Changes to a minibinder against a carboxymuconolactone decarboxylase family protein

The target is a carboxymuconolactone decarboxylase family protein from Sphingomonadales.

Target sequence: MRLTEPRLAPLGDADLNPDQEAVLAGFRTGGRDYNIFRTFARDPAALKAFLVWGGHVLSNDNPLGARRREIAILRTGFLCKAGYEWARHVPIARHAGMSEAEIAAIKAGAGDPAWDEPDRALLTATDALVTDHFIDDAGWQALCAYFSEAERLALIFTVGQYTMVSMFLNSVGVQLDGDVTLDPDLVPRG

Starting binder: DDDDDDDYDPLYSFYIEEGNKYIFFVFLSKGGNFKTKTFVLSKSEFDKLRKNLDFEEIFAILYEIAKDKDLDSDEDINKALKKVIKKLK

This is the structural model for those sequences.
């Protein structure tokens, strides 16, 4: 979280055009009437395209599986200082079987002794993707030892997706919804 | 818990228009597991739905069909939706 107030406020019901009404109706009916979607819906065509691709990243068709997918997402959000992304994905990580100790270890990164070798390789590559936009030969070989070609592509795509989401959330200033709290390590700081 | 027979909750839904078809994507979740169902309607089927129902009513129907444990495939859920459409004026 980088801002204490939104630069682009979430759309209110009175402000919706027909395309925005149509795309947001499914979220309201599903009980997911969140600030991120009401803000993103300022461009409803982009939101629809994002939801098709984003749905794939979160689906069972992502070969990383739910646990490793959520490790990559949470690490990406932490490095980007995207408190909204973190707050929304911690409950998903818990349901994917992550302990509170493992979720906390994501903040420390690959160096935390909690990680086995495959998870360490995944976290190292995630850091490289977020900070350098490139996995060097050593990082690539470490991934090859544990992850298939499909899994390595999925890691790149998952991290890329949530880097873009983090840039959006942070720059626009999307504020938390009332059902979640901001992690104290991800508050705006001077 | 990894019981696939437990109820999935609504997550989000939307549609796109592609050529002469309307494709509805319905996303459901149970914890970290995400389930996607797809409904494909002709323009006439879509127009008939919209003549009779607002989007919230349409998505509520789609969520109920997509959650039905007796309807396992996209083909089955599409048949169920088309039966609903046939009963509309």
């Amino acid at each position: 979280m980088r801002l204490t107030e939104p630069r682009l406020a979430p759309l209110g019901d009175a402000d919706l055009n027909p395309d925005q009404e149509a795309v947001l109706a499914g979220f309201r009916t599903g009980g997911r009437d969140y600030n991120i979607f009401r803000t993103f819906a300022r461009d409803p065509a982009a939101l629809k395209a994002f939801l098709v691709w984003g749905g794939h990243v979160l689906s069972n068709d992502n070969p990383l599986g739910a646990r490793r997918r959520e490790i990559a997402i949470l690490r990406t959000g932490f490095l980007c200082k995207a408190g909204y992304e973190w707050a929304r994905h911690v409950p998903i990580a818990r349901h994917a079987g992550m302990s509170e100790a493992e979720i906390a270890a994501i903040k420390a990164g690959a160096g935390d002794p909690a990680w086995d070798e495959p998870d360490r390789a995944l976290l190292t590559a995630t850091d490289a993707l977020v900070t350098d936009h490139f996995i060097d030969d050593a990082g690539w070989q470490a991934l090859c030892a544990y992850f298939s070609e499909a899994e390595r592509l999925a890691l790149i795509f998952t991290v890329g997706q949530y880097t873009m989401v983090s840039m959006f959330l942070n720059s626009v200033g999307v504020q938390l919804d009332g059902d979640v709290t901001l992690d104290p390590d991800l508050v705006p700081r001077g | 818990d990894d019981d696939d027979d437990d109820d999935y909750d609504p997550l989000y839904s939307f549609y796109i228009e592609e050529g002469n078809k309307y494709i509805f994507f319905v996303f459901l979740s149970k914890g970290g597991n995400f389930k996607t169902k797809t409904f494909v309607l002709s323009k006439s089927e879509f127009d008939k739905l919209r003549k009779n129902l607002d989007f919230e009513e349409i998505f509520a129907i789609l969520y109920e069909i997509a959650k039905d444990k007796d309807l396992d495939s996209d083909e089955d859920i599409n048949k169920a939706l088309k039966k609903v459409i046939k009963k509309l004026k």

Every structure and binding outcome here comes from computation, and none from experiment.

Step 1. What Tyr12Glu + Phe59Tyr produces is much weaker predicted binding than the starting design, which remains the parent. In the parent, Tyr12 on the binder's first strand lies against target Phe27 and Leu51 and hydrogen bonds to the Leu51 backbone. Phe59, on the binder's second helix, covers target Ala25, Gly26 and Thr29. The variant cannot be placed reliably, so its contacts are unknown. Putting a carboxylate on a hydrophobic patch is a plausible cost, though the changes are not tested separately.

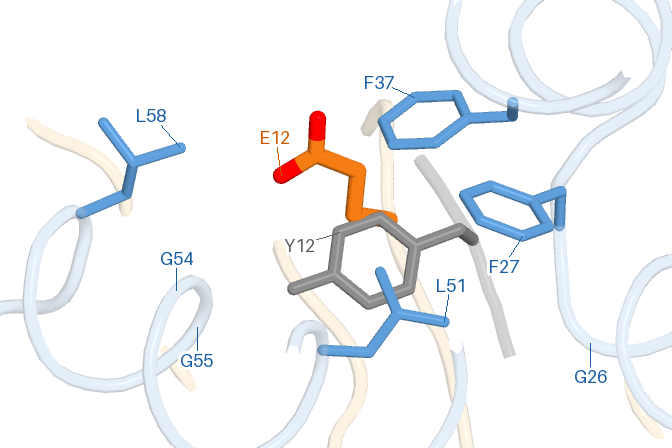
Tyr12Glu near target Phe27, Leu51 and Gly55, with the old side chain gray, the new one orange and target residues blue. In every panel, a dashed line is a polar contact in that particular model; some don't hold up in repeat predictions, and the text doesn't count them.

Step 2. For the binder carrying Leu11Asp + Tyr12Leu + Phe27Ser, predicted association is strongly disfavored relative to the parent. Asp11 adds a salt bridge to target Arg32. Leu12 reaches target Phe27, Arg32 and Phe37 but gives up Leu51, and Ser27, on the binder's second strand, loses target Gly55. The new charge pair apparently cannot make up for removing the aromatic rings.

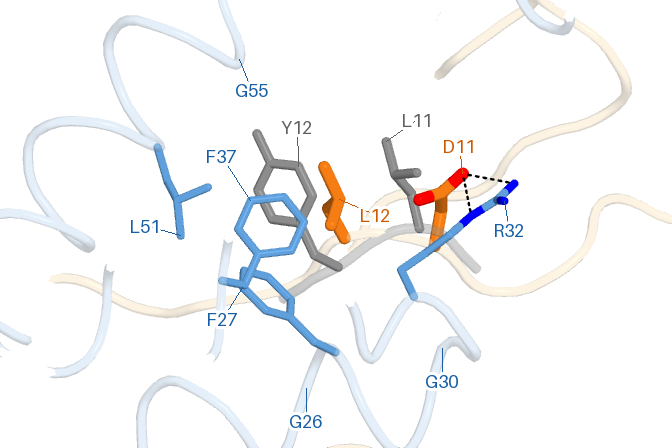
Tyr12Leu and Leu11Asp with target Phe27, Arg32, Phe37 and Leu51.

Step 3. Tyr15Lys + Asn33Arg leaves the modelled hold on the target far looser than the parent's. Binder Tyr15 only grazes target Ala22 and Lys48, and Asn33, on the third strand, only grazes target Asn60. Lys15 still brushes Lys48, while Arg33 finds no lasting partner. Repulsion between the lysines may contribute, but such faint contacts do not explain so large a loss.

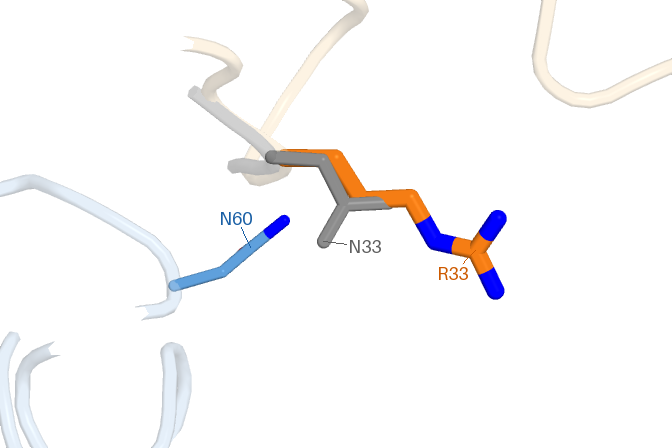
Asn33Arg with target Asn60.

Step 4. Under Tyr12Val + Ser13Asn, predicted binding is much worse. Binder Asn13 settles against target Gly26, which the serine hardly reached. Val12 keeps target Phe27 but loses both the contact and the hydrogen bond with Leu51. Valine is probably too short to span the patch as tyrosine does.

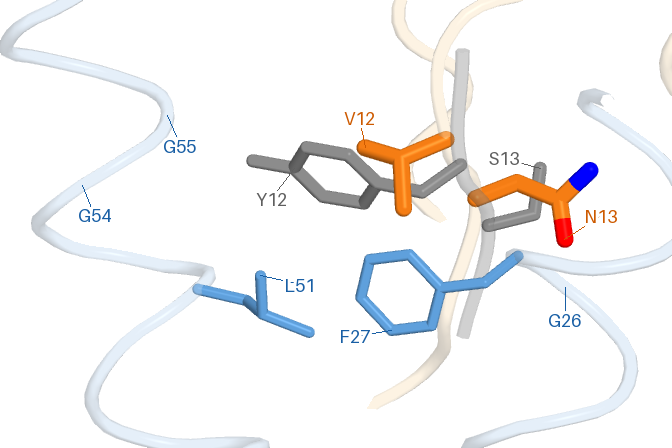
Tyr12Val and Ser13Asn with target Gly26, Phe27 and Leu51.

Step 5. If Phe34Asn + Glu56Asp goes ahead, the parent is expected to be the better binder. Phe34, on the binder's third strand, rests on target Leu58 and Ile92. Asn34 trades this for hydrogen bonds with Leu58 and Asn60. On the binder's second helix, Asp56 keeps the salt bridge to target Arg28 but leaves Ala25. The whole binder shifts, making new contacts through Tyr12 and Ser13 while losing others through Leu11, Phe55 and Phe59. The added hydrogen bonds seem a poor exchange for the nonpolar fit.

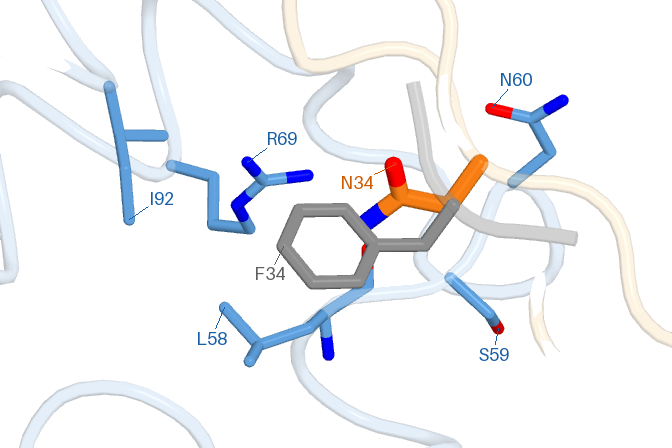
Phe34Asn with target Leu58, Asn60, Arg69 and Ile92.

Step 6. What Leu11Asn + Glu56Gly produces is essentially unaltered predicted binding, and the parent stays. Binder Asn11 lies against target Arg32 as the leucine did. Gly56 gives up the salt bridge to target Arg28, but also removes a negative charge from beside target Glu21. These effects may cancel, or neither position may contribute much.

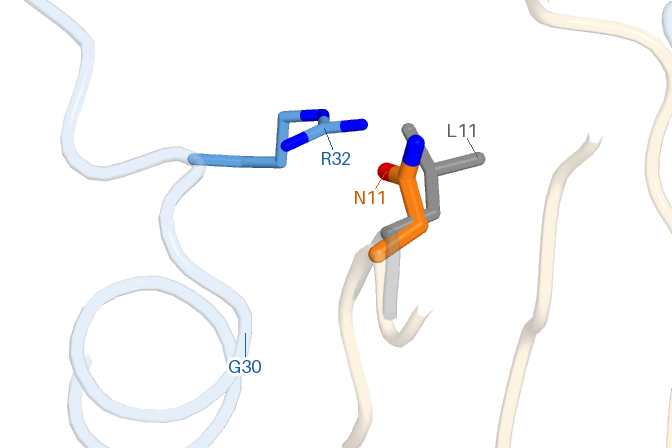
Leu11Asn with target Gly30 and Arg32.

Step 7. For the binder carrying Leu11Val + Ser13Pro, computed association is far less favorable than for the parent. No trustworthy arrangement of the complex emerges, so the fate of the contact between binder position 11 and target Arg32 is unknown. Proline lacks an amide hydrogen and restricts the backbone, so it may distort the first strand between Tyr12 and Phe14.

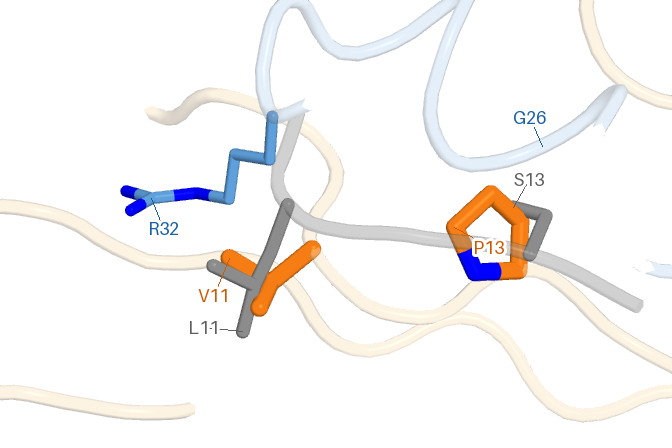
Leu11Val and Ser13Pro with target Gly26 and Arg32.

Step 8. Phe14Asn + Phe27Met leaves the predicted hold much looser than the parent's. Binder Phe14 normally sits against Lys48, Leu51 and Val52 on a target helix, with binder Phe27 over Gly55 further along. The variant's placement is too uncertain to read. A small polar amide is probably a poor cover for the surface that Phe14 buries.

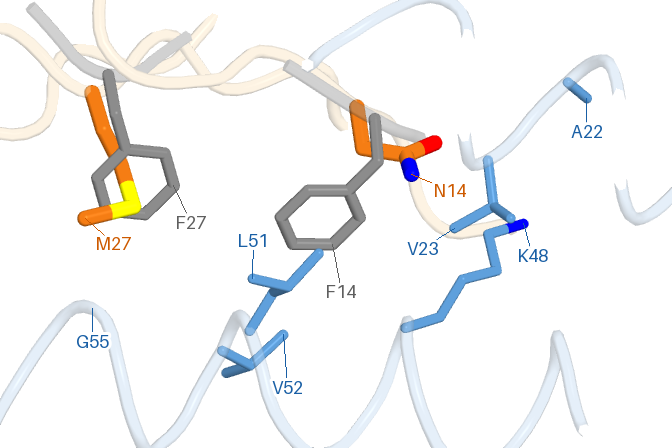
Phe14Asn and Phe27Met with target Lys48, Leu51, Val52 and Gly55.

Step 9. Under Phe27Met + Phe55Tyr, predicted binding is better, and this design becomes the parent. Binder Met27 still covers target Gly55, and Tyr55, on the second helix, still meets target Ala22. Binder Phe34 gains a backbone-to-backbone hydrogen bond with target Asn60. A flexible methionine may let the sheet settle closer, though either change could be responsible. Its acceptance here points to Phe14Asn as the likelier problem in step 8.

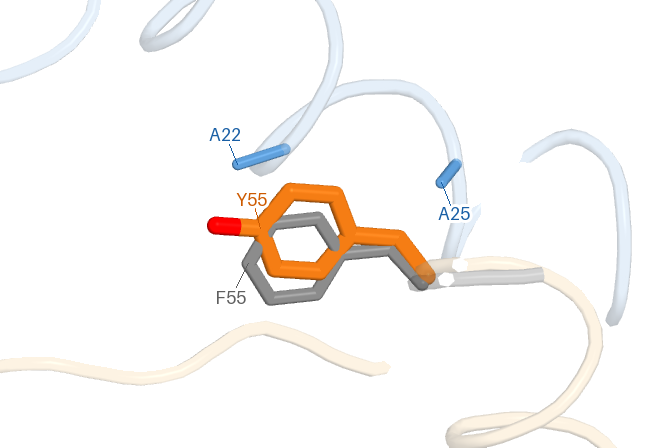
Phe55Tyr with target Ala22 and Ala25.

Step 10. If Asn33Lys + Tyr63Phe goes ahead, the parent is predicted to be outperformed, so both changes are carried forward. Binder Lys33 only skims target Asn60. Phe63, on the second helix, stays against target Thr29 and Gly30 but lacks the hydroxyl that bonded to the Gly26 backbone. The backbone of binder Ser13 now bonds to Gly26, while binder Tyr8 bonds to target Asn60 and Ile16 reaches target Val52. Removing the hydroxyl may free Gly26 to pair with the strand.

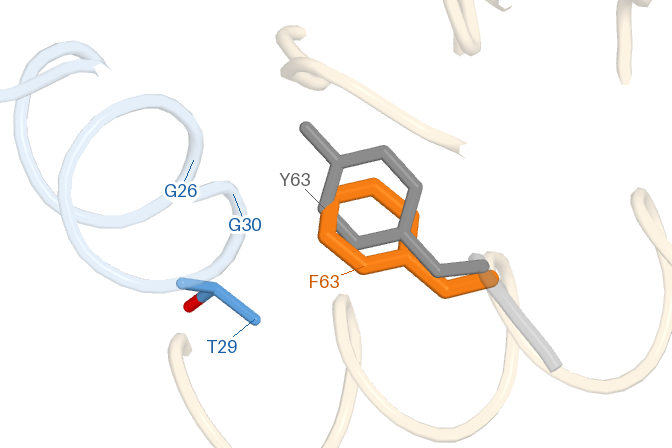
Tyr63Phe with target Gly26, Thr29 and Gly30.

Step 11. What Ser13Ala + Gly32Ala + Phe59Tyr produces is tighter predicted binding, and it becomes the parent. Binder Ala13 keeps the backbone bond with target Gly26. Ala32, in a binder loop, retains its backbone bond to target Arg69 and now nestles against Ile92, His95 and Ala96. Tyr59 keeps the ring's contacts and adds a hydrogen bond to the backbone of target Ala22, while binder Ile16 slips off target Val52. The added methyl and hydroxyl plausibly fill unused room, though their shares are unknown. The result also suggests that Tyr12Glu drove the loss in step 1.

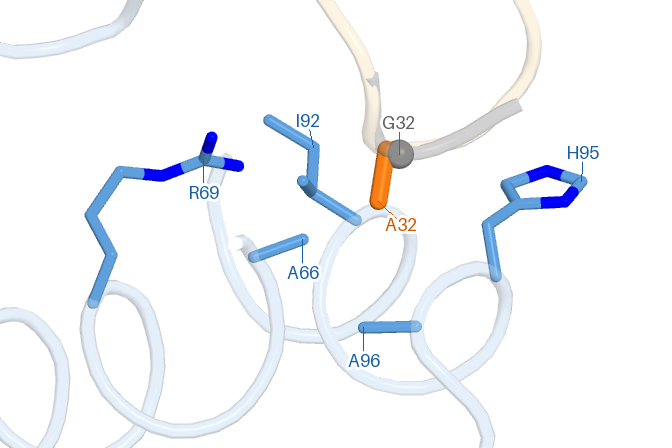
Gly32Ala with target Arg69, Ile92, His95 and Ala96.

Step 12. For the binder carrying Tyr15Ser + Ile16Gly, modelled association is heavily disfavored relative to the parent. There, the backbone of binder Tyr15 hydrogen bonds to target Lys48, and Ile16 leans on the same residue. Ser15 keeps only a glancing contact, and Gly16 has no stable one. Both replacements favor a strand less than the originals, so this segment may also loosen.

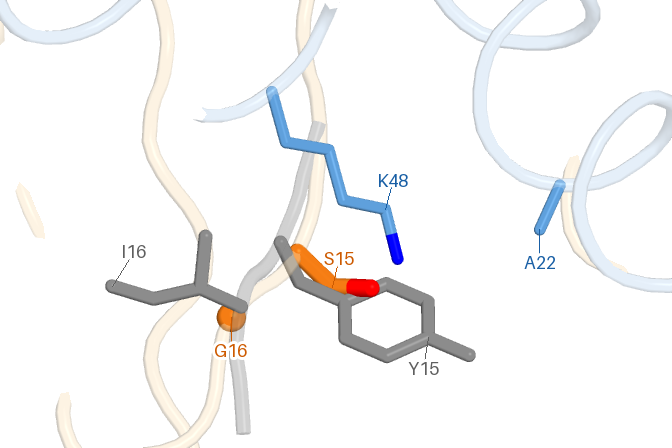
Tyr15Ser and Ile16Gly with target Ala22 and Lys48.

Step 13. Ala13Leu + Phe14Arg leaves the computed hold far looser than the parent's. Binder Leu13 loses the backbone bond with target Gly26, and Arg14 keeps target Leu51 and Val52 but not Lys48. Binder Tyr15 now rests on Lys48 without its hydrogen bond, Ile16 leaves Lys48, and Phe25 leaves Val52. Extra bulk at 13 and a positive charge near Lys48 could each unseat the strand.

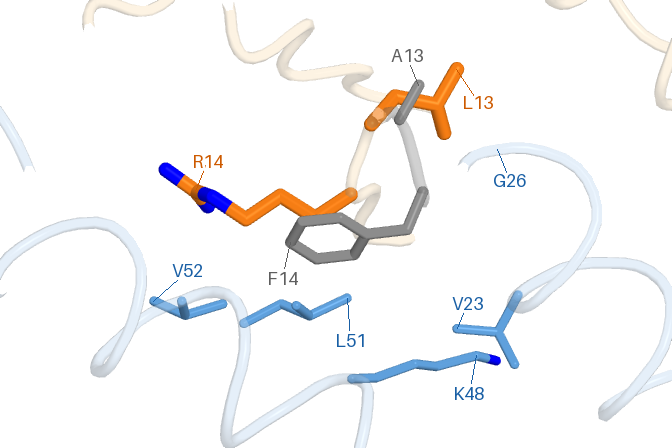
Phe14Arg and Ala13Leu with target Gly26, Lys48, Leu51 and Val52.

Step 14. Under Tyr8Phe + Lys33Pro + Tyr59His, predicted binding is worse. Phe8, in a binder loop, has no hydroxyl to offer target Asn60. Pro33 stays marginal, but its neighbors suffer: Ala32 loses target Ile92, and Phe34 loses a backbone hydrogen bond to Asn60, perhaps because proline reshapes the chain. His59 bonds to the backbone of target Gly26 instead of Ala22, and binder Ala13 loses its own bond there. This hints at the same competition for Gly26 as in step 10.

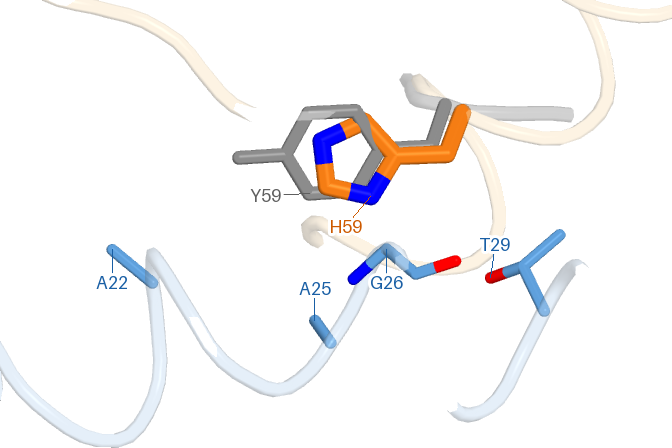
Tyr59His with target Ala22, Ala25, Gly26 and Thr29.

Step 15. If Tyr12Glu + Tyr59Ile goes ahead, the parent is expected to remain the better binder. Glu12 keeps target Phe27 and forms a salt bridge with target Arg32, but leaves Leu51. Ile59 covers the same target residues as the tyrosine ring without bonding to Ala22, and binder Ala13 loses its bond with target Gly26. As in step 2, a charge pair with Arg32 does not seem to repay what is lost.

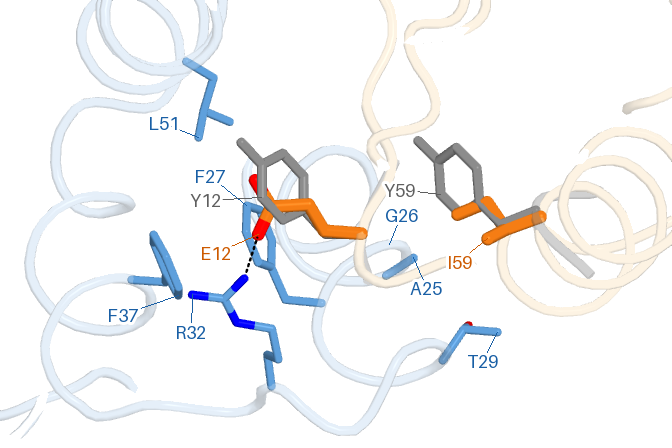
Tyr59Ile and Tyr12Glu with target Ala25, Gly26, Phe27, Arg32 and Leu51.

Step 16. What Ala32Tyr + Phe34Trp produces is much weaker predicted binding. Binder Tyr32 touches target Ala66, His95 and Ala96 but loses Ile92 and the backbone bond to Arg69. Trp34 keeps target Leu58, Ile92 and the bonds with Asn60, yet also leaves Arg69. Binder Tyr8 and Ile16 lose target Asn60 and Lys48, respectively. The larger rings together probably crowd this corner.

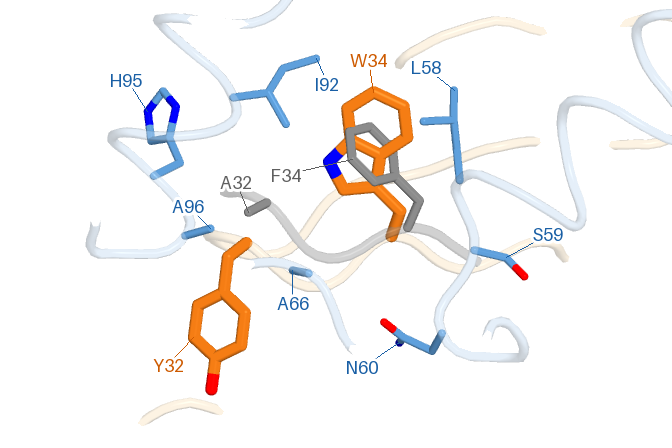
Phe34Trp and Ala32Tyr with target Leu58, Asn60, Ala66, Ile92, His95 and Ala96.

The best design is the one from step 11, predicted to bind far better than the start, with a confidently modelled interface. It carries Ser13Ala + Phe27Met + Gly32Ala + Asn33Lys + Phe55Tyr + Phe59Tyr + Tyr63Phe.

Final binder: DDDDDDDYDPLYAFYIEEGNKYIFFVMLSKGAKFKTKTFVLSKSEFDKLRKNLDYEEIYAILFEIAKDKDLDSDEDINKALKKVIKKLK

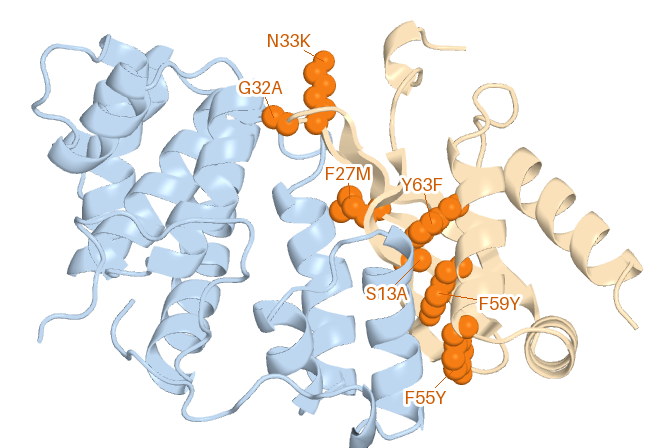
The whole final complex, with the target pale blue, the binder pale orange and the side chains that differ from the start as orange spheres.

The predictions favor a binder that covers this target's nonpolar patches while keeping backbone hydrogen bonds intact, although every change came in a group and single-position preferences are inferred. On the first strand they favor aromatic Tyr12 and Phe14 over target Phe27, Leu51 and Val52, a small residue at 13 whose backbone pairs with target Gly26, and Tyr15 and Ile16 beside target Lys48. Methionine suits binder position 27, over target Gly55. Further along, they favor a small Ala32 against target Ile92, His95 and Ala96, and Phe34 on target Leu58 and Ile92, with its backbone and binder Tyr8 bonding to target Asn60. On the second helix they favor aromatic rings at 55, 59 and 63 along target Ala22 to Gly30, with a hydroxyl at 59 and none at 63. Binder positions 11 and 56 appear more forgiving.

The predictions argue against shrinking or charging binder positions 12 and 14, trimming 15 and 16, placing proline in the strands, and adding bulk at 13 or at 32 and 34 together. They also discourage giving up aromatic contact to gain a salt bridge or extra hydrogen bonds.